The target was a Paenibacillus spike base protein of the RCAP_Rcc01079 family, or possibly one domain of it. Its site, a set of strands and their adjoining loops, was engaged by a nanobody (VHH).

Target sequence: MSTRMSSRLDPLPVKQASDYVAVTPSDTADLPDGKCVGIYCGVGGDVAVVSPSGNAVTIKAVPAGVPLFLPAKRIKATGTTATNILALY

Starting nanobody: QVQLVESGGGLVQPGGSLRLSCAASGRFLGGLSINWVRQPPGKGLEWVSGIIWSTGVMVYADSVEGRFTIIRDNDKKMVYLQMTSLKTEDTAVYYCAKDWGRISFEVEYLDSEGQGTQVTVSS

Modelled complex:
Amino acid sequence: MSTRMSSRLDPLPVKQASDYVAVTPSDTADLPDGKCVGIYCGVGGDVAVVSPSGNAVTIKAVPAGVPLFLPAKRIKATGTTATNILALY
Amino acid sequence: QVQLVESGGGLVQPGGSLRLSCAASGRFLGGLSINWVRQPPGKGLEWVSGIIWSTGVMVYADSVEGRFTIIRDNDKKMVYLQMTSLKTEDTAVYYCAKDWGRISFEVEYLDSEGQGTQVTVSS
């Protein structure tokens, strides 16, 4: 067996958010509304996150005004230079 | 469907550099991301880096940030992983994998068909 990652056959979610929640970045607290499905930055820059599985991950040079669909349970203060961040649900 | 073939692995010394290649073919759809994952000896798969094809946004695991650079060449439909300052803990089989509509940090959501390319960092 050579397969190491599964194929996903389920329909992908429609690429629109159900809700937008302002983020206060925190090195210690997870997002109060649970893991997000994306982020939006009013002012671009780097965004440091903790993934739902607990991995520390840096998103480089996020453009302002562009929703990015990636999951996070925490938006960290350390390493985040973007501002006016919304978590998308 | 997008098909991915990775190459470029080898044996390097600690502190060395190596560039992995991921050749993409087929039809590109919006929201495609190309990702590098690795499997160290005797361990599970670990996500390393990704790039959103349409925007060029690059994402790195903090363990490789500053040392690895993901590079997109749209004209050649290539993605590279430029690795520098390599450490023995970077030893792994590296795979390129795709995801649709998002970047997934979860290897279970990634789609890969390649056999991987071995990177060995050893004195």

All structures and binding changes were computed from predicted interfaces, and none was measured. Numbering runs sequentially along each chain, without an antibody scheme.

Initially, binder Met58, Tyr60 and Asp62 formed backbone hydrogen bonds with target Lys60, Thr58 and Ala56, respectively. Binder Asp62 and Glu65 added salt bridges to target Lys76 and Lys60, while other side chains covered target Val57, Leu68, Phe69 and Pro71.

## Trial 1: position 112

The edit p.Ser112Val replaced a serine that grazed target Met5. Scored against the target, the variant showed essentially no change in predicted affinity, and the starting design remained the baseline. The pose shifted and valine found no lasting contact, suggesting that the serine had contributed little.

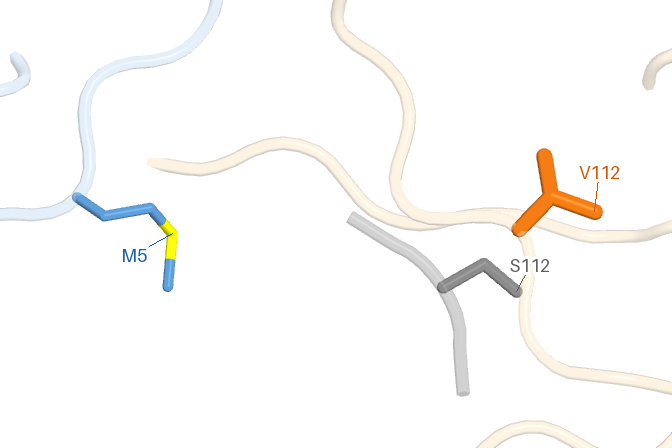
Binder p.Ser112Val beside target Met5, with the old side chain gray, the new one orange and target residues blue. In every panel, a dashed line is a polar contact in that particular model; the discussion ignores those that don't recur across predictions.

## Trial 2: position 103

With p.Ile103Ser, a small polar residue replaced one lightly touching target Phe69, Leu70 and Pro71. Predicted binding trailed that of the baseline. No reliable pose emerged, but serine was plausibly a poor match for this nonpolar stretch.

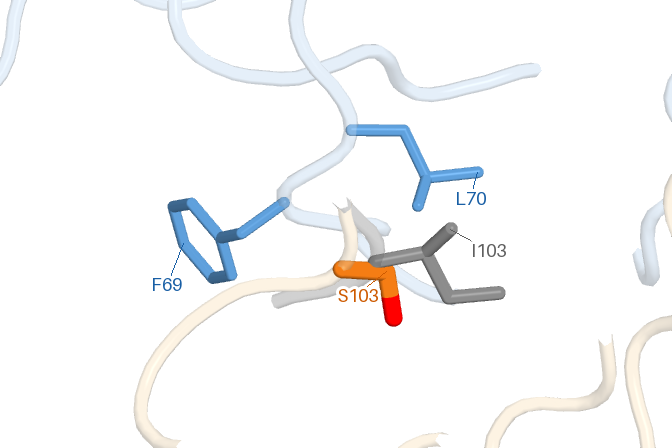
Binder p.Ile103Ser with target Phe69 and Leu70.

## Trial 3: positions 103 and 108

The pair p.Ile103Tyr + p.Glu108Trp replaced the same isoleucine and a glutamate that brushed target Ser6. With both in the binder, affinity was expected to fall. The complex could not be modelled confidently, so crowding by either aromatic remained only a possible explanation.

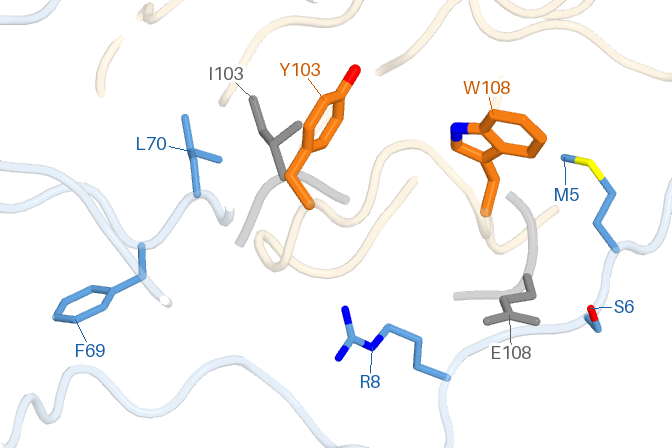
Binder p.Ile103Tyr + p.Glu108Trp with target Met5, Ser6, Arg8, Phe69 and Leu70.

## Trial 4: position 52

The edit p.Ile52Leu moved the branch point of a side chain just reaching target Leu68. Incorporating it was not predicted to alter affinity appreciably, and it was set aside. Leucine made the same marginal contact, probably because it added no bulk. New contacts from binder Val59 to target Val57 and binder Tyr109 to target Arg8 brought no evident benefit.

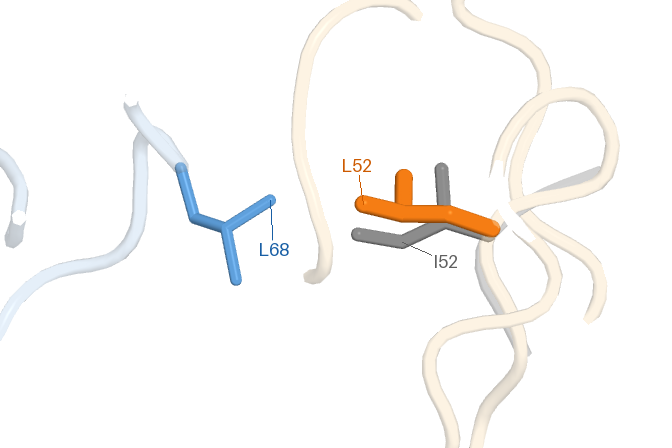
Binder p.Ile52Leu beside target Leu68.

## Trial 5: position 105

In p.Phe105Gln, an amide replaced a ring resting against target Ser51, Val57 and Pro71. Assessed against the target, the variant showed a computed loss in affinity. Its pose was uncertain, but flexible, polar glutamine probably covered this largely nonpolar patch less well.

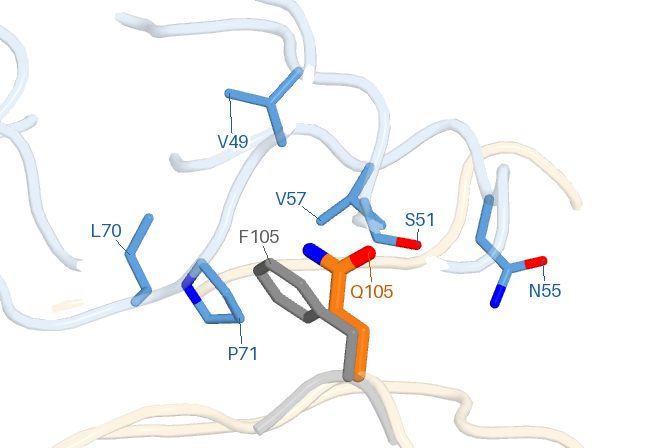
Binder p.Phe105Gln, laid onto the earlier pose, with target Ser51, Val57, Leu70 and Pro71.

## Trial 6: position 58

The edit p.Met58Gln changed a residue whose backbone hydrogen-bonded to that of target Lys60. Predicted binding surpassed that of the baseline, and the edit was carried forward. The same bond persisted, so the contacts did not explain the gain, although glutamine may better suit the surroundings of a lysine.

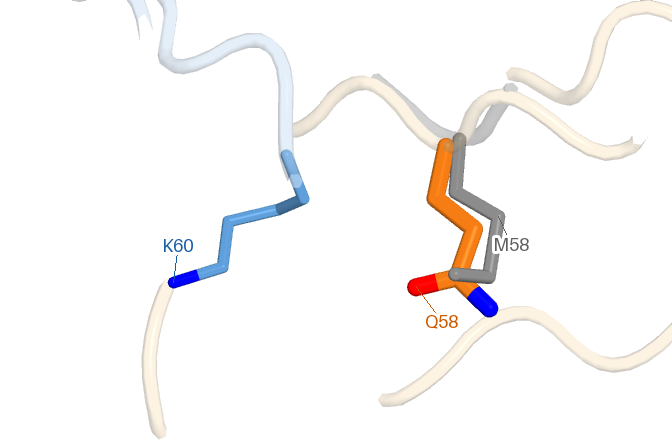
Binder p.Met58Gln beside target Lys60.

## Trial 7: positions 57 and 102

The pair p.Val57Phe + p.Arg102Leu altered a valine lying against target Pro63 and Leu68 and an arginine skimming target Phe69. A binder carrying both was expected to lose much affinity. No dependable pose was obtained. The ring may have been too large or the arginine useful, but their effects could not be separated.

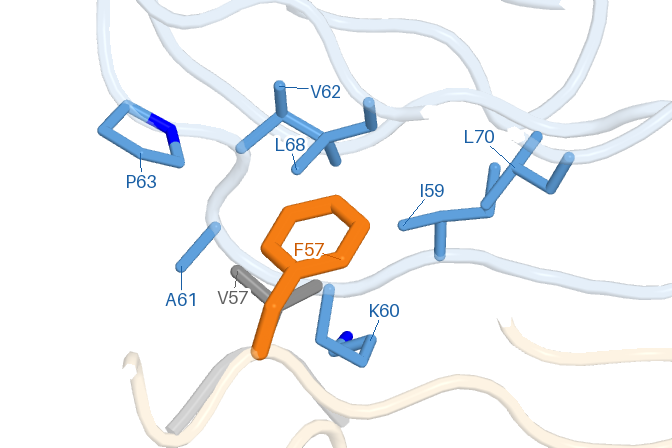
Binder p.Val57Phe, laid onto the earlier pose, with target Ile59, Pro63, Leu68 and Leu70.

## Trial 8: positions 105 and 111

In p.Phe105Tyr + p.Asp111Thr, the ring contacting target Ser51, Val57, Leu70 and Pro71 acquired a hydroxyl, and an aspartate without a stable target partner was replaced. Incorporating both was predicted to boost affinity greatly, making this the baseline.

In a shifted pose, binder Tyr105 kept those contacts, reached target Pro52 and hydrogen-bonded to the backbone of target Pro71. Binder Thr111 made no lasting contact. Adding a polar anchor without sacrificing packing was a plausible reason, although neither edit was tested alone.

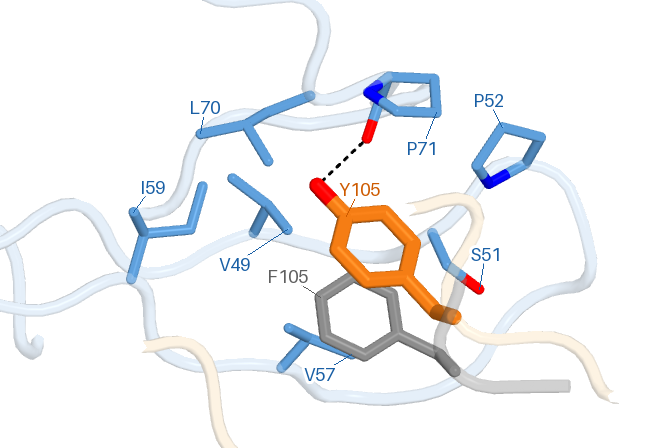
Binder p.Phe105Tyr with target Ser51, Pro52, Val57, Leu70 and Pro71.

## Trial 9: positions 30 and 109

Neither residue replaced in p.Gly30Ala + p.Tyr109Leu touched the target consistently. Scoring the variant gave a predicted loss in affinity. The new residues also lacked stable contacts, while binder Arg102 lost its packing against target Phe69, perhaps through an indirect change in loop shape.

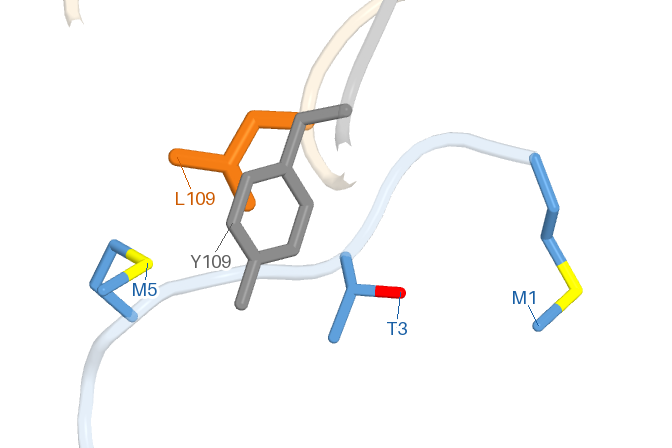
Binder p.Tyr109Leu with target Met1, Thr3 and Met5.

## Trial 10: positions 59 and 103

Before p.Val59Thr + p.Ile103Phe, the valine contacted target Ile59, while the isoleucine lay against target Leu70 and shared a backbone hydrogen bond with target Phe69. Modelled binding fell short of the baseline's.

Threonine kept its contact, but phenylalanine lost both interactions and only grazed target Pro71, suggesting a poor fit for the ring. As the pose moved, binder Leu45 reached target Met5 and binder Glu106 bonded to target Ser51 and Ser53, but packing against target Pro52 and Pro63 was lost.

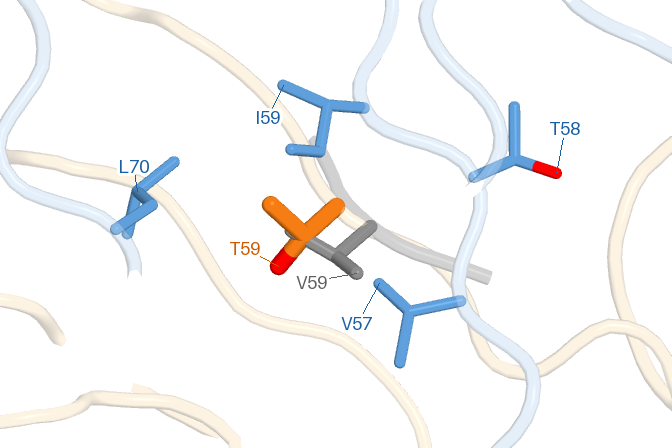
Binder p.Val59Thr with target Val57, Thr58, Ile59 and Leu70.

## Trial 11: positions 100 and 102

The pair p.Trp100Arg + p.Arg102Tyr replaced a tryptophan without persistent target contact and an arginine resting on target Phe69. With these substitutions, affinity was expected to drop. Binder Arg100 brushed target Leu12, binder Tyr102 met target Pro13 and Phe69, and binder Tyr109 reached target Arg8. These added contacts left the decline unexplained.

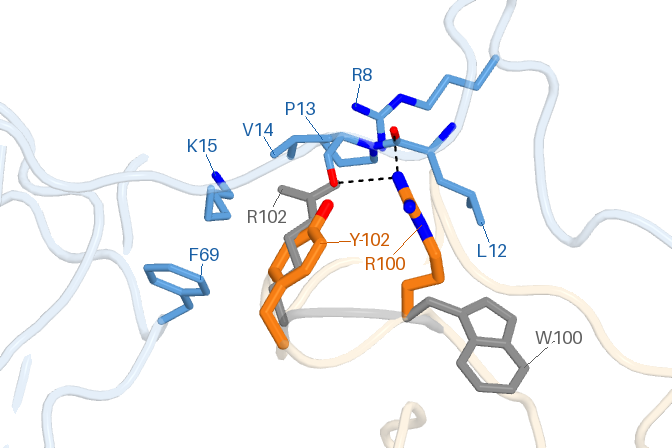
Binder p.Trp100Arg + p.Arg102Tyr, with the old binder laid onto the new pose, near target Leu12, Pro13, Lys15 and Phe69.

## Trial 12: positions 58 and 105

In p.Gln58Glu + p.Tyr105Met, the outgoing glutamine had packed against target Lys60 alongside their backbone bond, and the tyrosine had covered the patch around target Pro71. Incorporating both was predicted to reduce affinity sharply.

Glutamate kept only the backbone bond and formed no salt bridge. Methionine retained just target Val57 and Pro71, without the hydrogen bond. The pose shifted, parting binder Ile52 from target Leu70 and binder Arg102 from target Phe69. This thinner interface probably mattered, though either edit could have caused it.

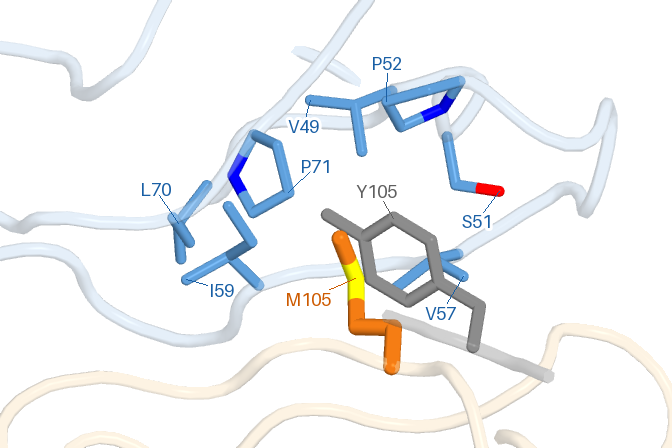
Binder p.Tyr105Met with target Ser51, Pro52, Val57, Leu70 and Pro71.

## Trial 13: positions 52 and 105

The pair p.Ile52Phe + p.Tyr105Met replaced an isoleucine contacting target Leu70 and the tyrosine bonded to target Pro71. Scored against the target, the variant gained predicted affinity and became the baseline.

Binder Phe52 spanned target Leu68 and Leu70, while binder Ile103 lost contact with the latter. Methionine touched target Ser51, Val57 and Pro71 but made no hydrogen bond. Broader coverage of the leucines may have outweighed that loss.

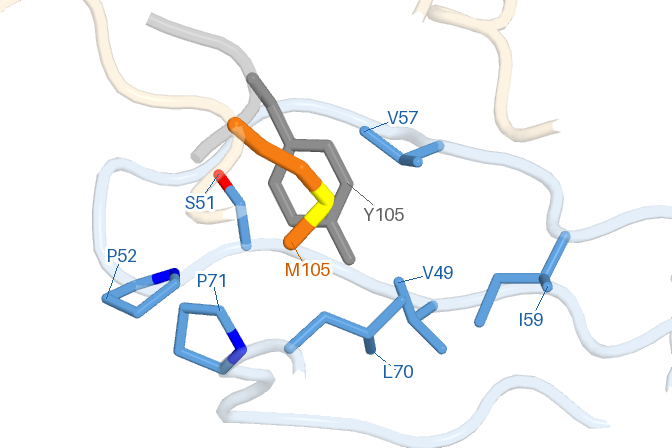
Binder p.Tyr105Met with target Val49, Ser51, Val57, Leu70 and Pro71.

## Trial 14: position 105

The edit p.Met105Tyr restored tyrosine where methionine touched target Ser51, Val57 and Pro71. Predicted binding exceeded that of the baseline, and the edit was kept.

Tyrosine held the same partners and regained the hydrogen bond to the backbone of target Pro71, which, together with its rigid ring, probably explained the gain. This design differed from that of trial 8 only by p.Ile52Phe, so the phenylalanine also earned credit of its own.

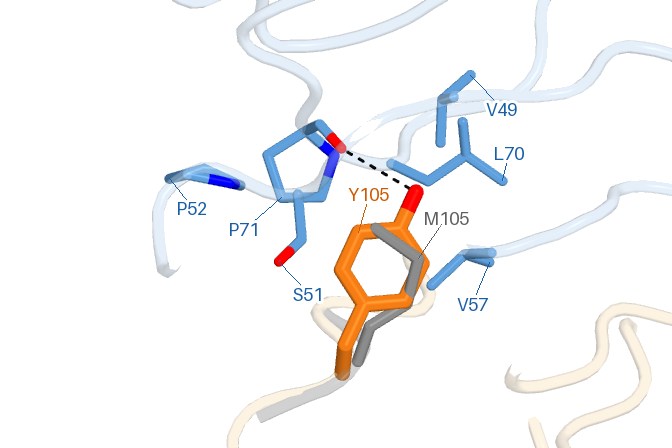
Binder p.Met105Tyr with target Ser51, Pro52, Val57 and Pro71.

## Trial 15: positions 55 and 112

The pair p.Thr55Arg + p.Ser112Tyr enlarged a threonine skimming target Val66 and Leu68 and a serine grazing target Met1, Thr3 and Met5. With both present, affinity was expected to fall steeply. Arginine packed against target Val66, tyrosine found no stable partner, and binder Tyr95 left target Met1. Added bulk at either position may have driven the accompanying shift in pose.

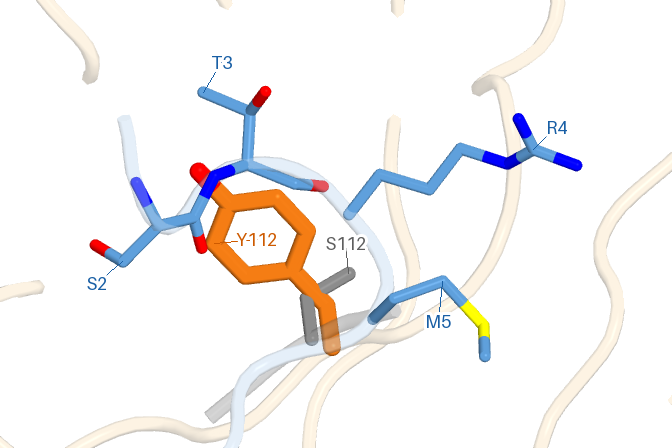
Binder p.Ser112Tyr with target Ser2, Thr3, Arg4 and Met5.

## Trial 16: position 59

The edit p.Val59Leu lengthened a side chain resting against target Ile59. Incorporating it was predicted to reduce affinity. Leucine reached target Val57 as well, but the pose shifted, binder Asp62 lost its packing against that valine, and binder Tyr95 left target Met1. The extra length apparently disturbed the neighbouring fit.

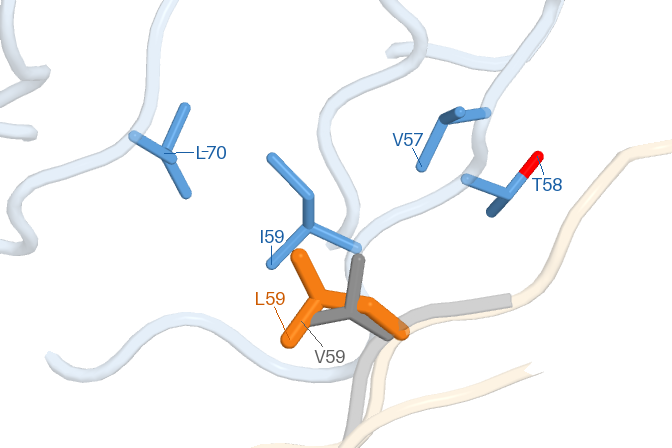
Binder p.Val59Leu with target Val57, Thr58, Ile59 and Leu70.

## The resulting design and the target's preferences

The best design came from trial 14. It carried p.Ile52Phe + p.Met58Gln + p.Phe105Tyr + p.Asp111Thr, with a confidently modelled interface and far better predicted binding than the start.

Final nanobody: QVQLVESGGGLVQPGGSLRLSCAASGRFLGGLSINWVRQPPGKGLEWVSGIFWSTGVQVYADSVEGRFTIIRDNDKKMVYLQMTSLKTEDTAVYYCAKDWGRISYEVEYLTSEGQGTQVTVSS

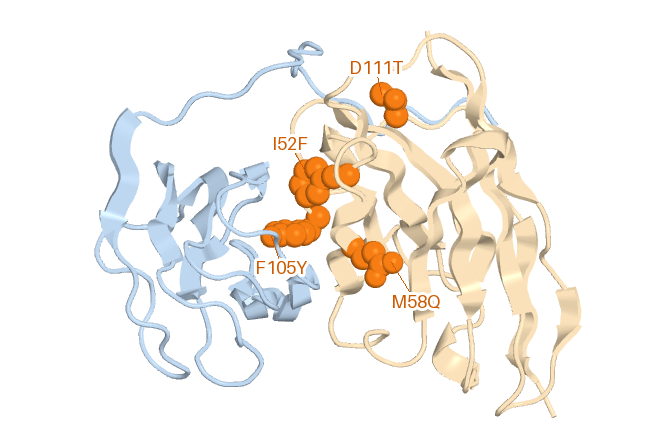
The final complex, with the target pale blue, the binder pale orange and side chains differing from the start as orange spheres.

The predictions favored a binder whose Gln58, Tyr60 and Asp62 paired with the target backbone from Ala56 to Lys60, supported by salt bridges from binder Asp62 and Glu65. Glutamine was preferred over methionine at binder position 58. Aromatic rings paid off at specific places: phenylalanine at binder position 52, covering target Leu68 and Leu70, and tyrosine at binder position 105, combining packing with a hydrogen bond to the backbone of target Pro71.

Elsewhere, the predictions favored keeping the binder's branched aliphatic Val57, Val59 and Ile103, and its Arg102 against target Phe69. On the binder, they argued against leucine at 59, serine at 103, and glutamine or methionine in place of the ring at 105. Rings at 57 or 103 and large residues at 55 or 112 also looked best avoided, although that evidence came only from paired edits.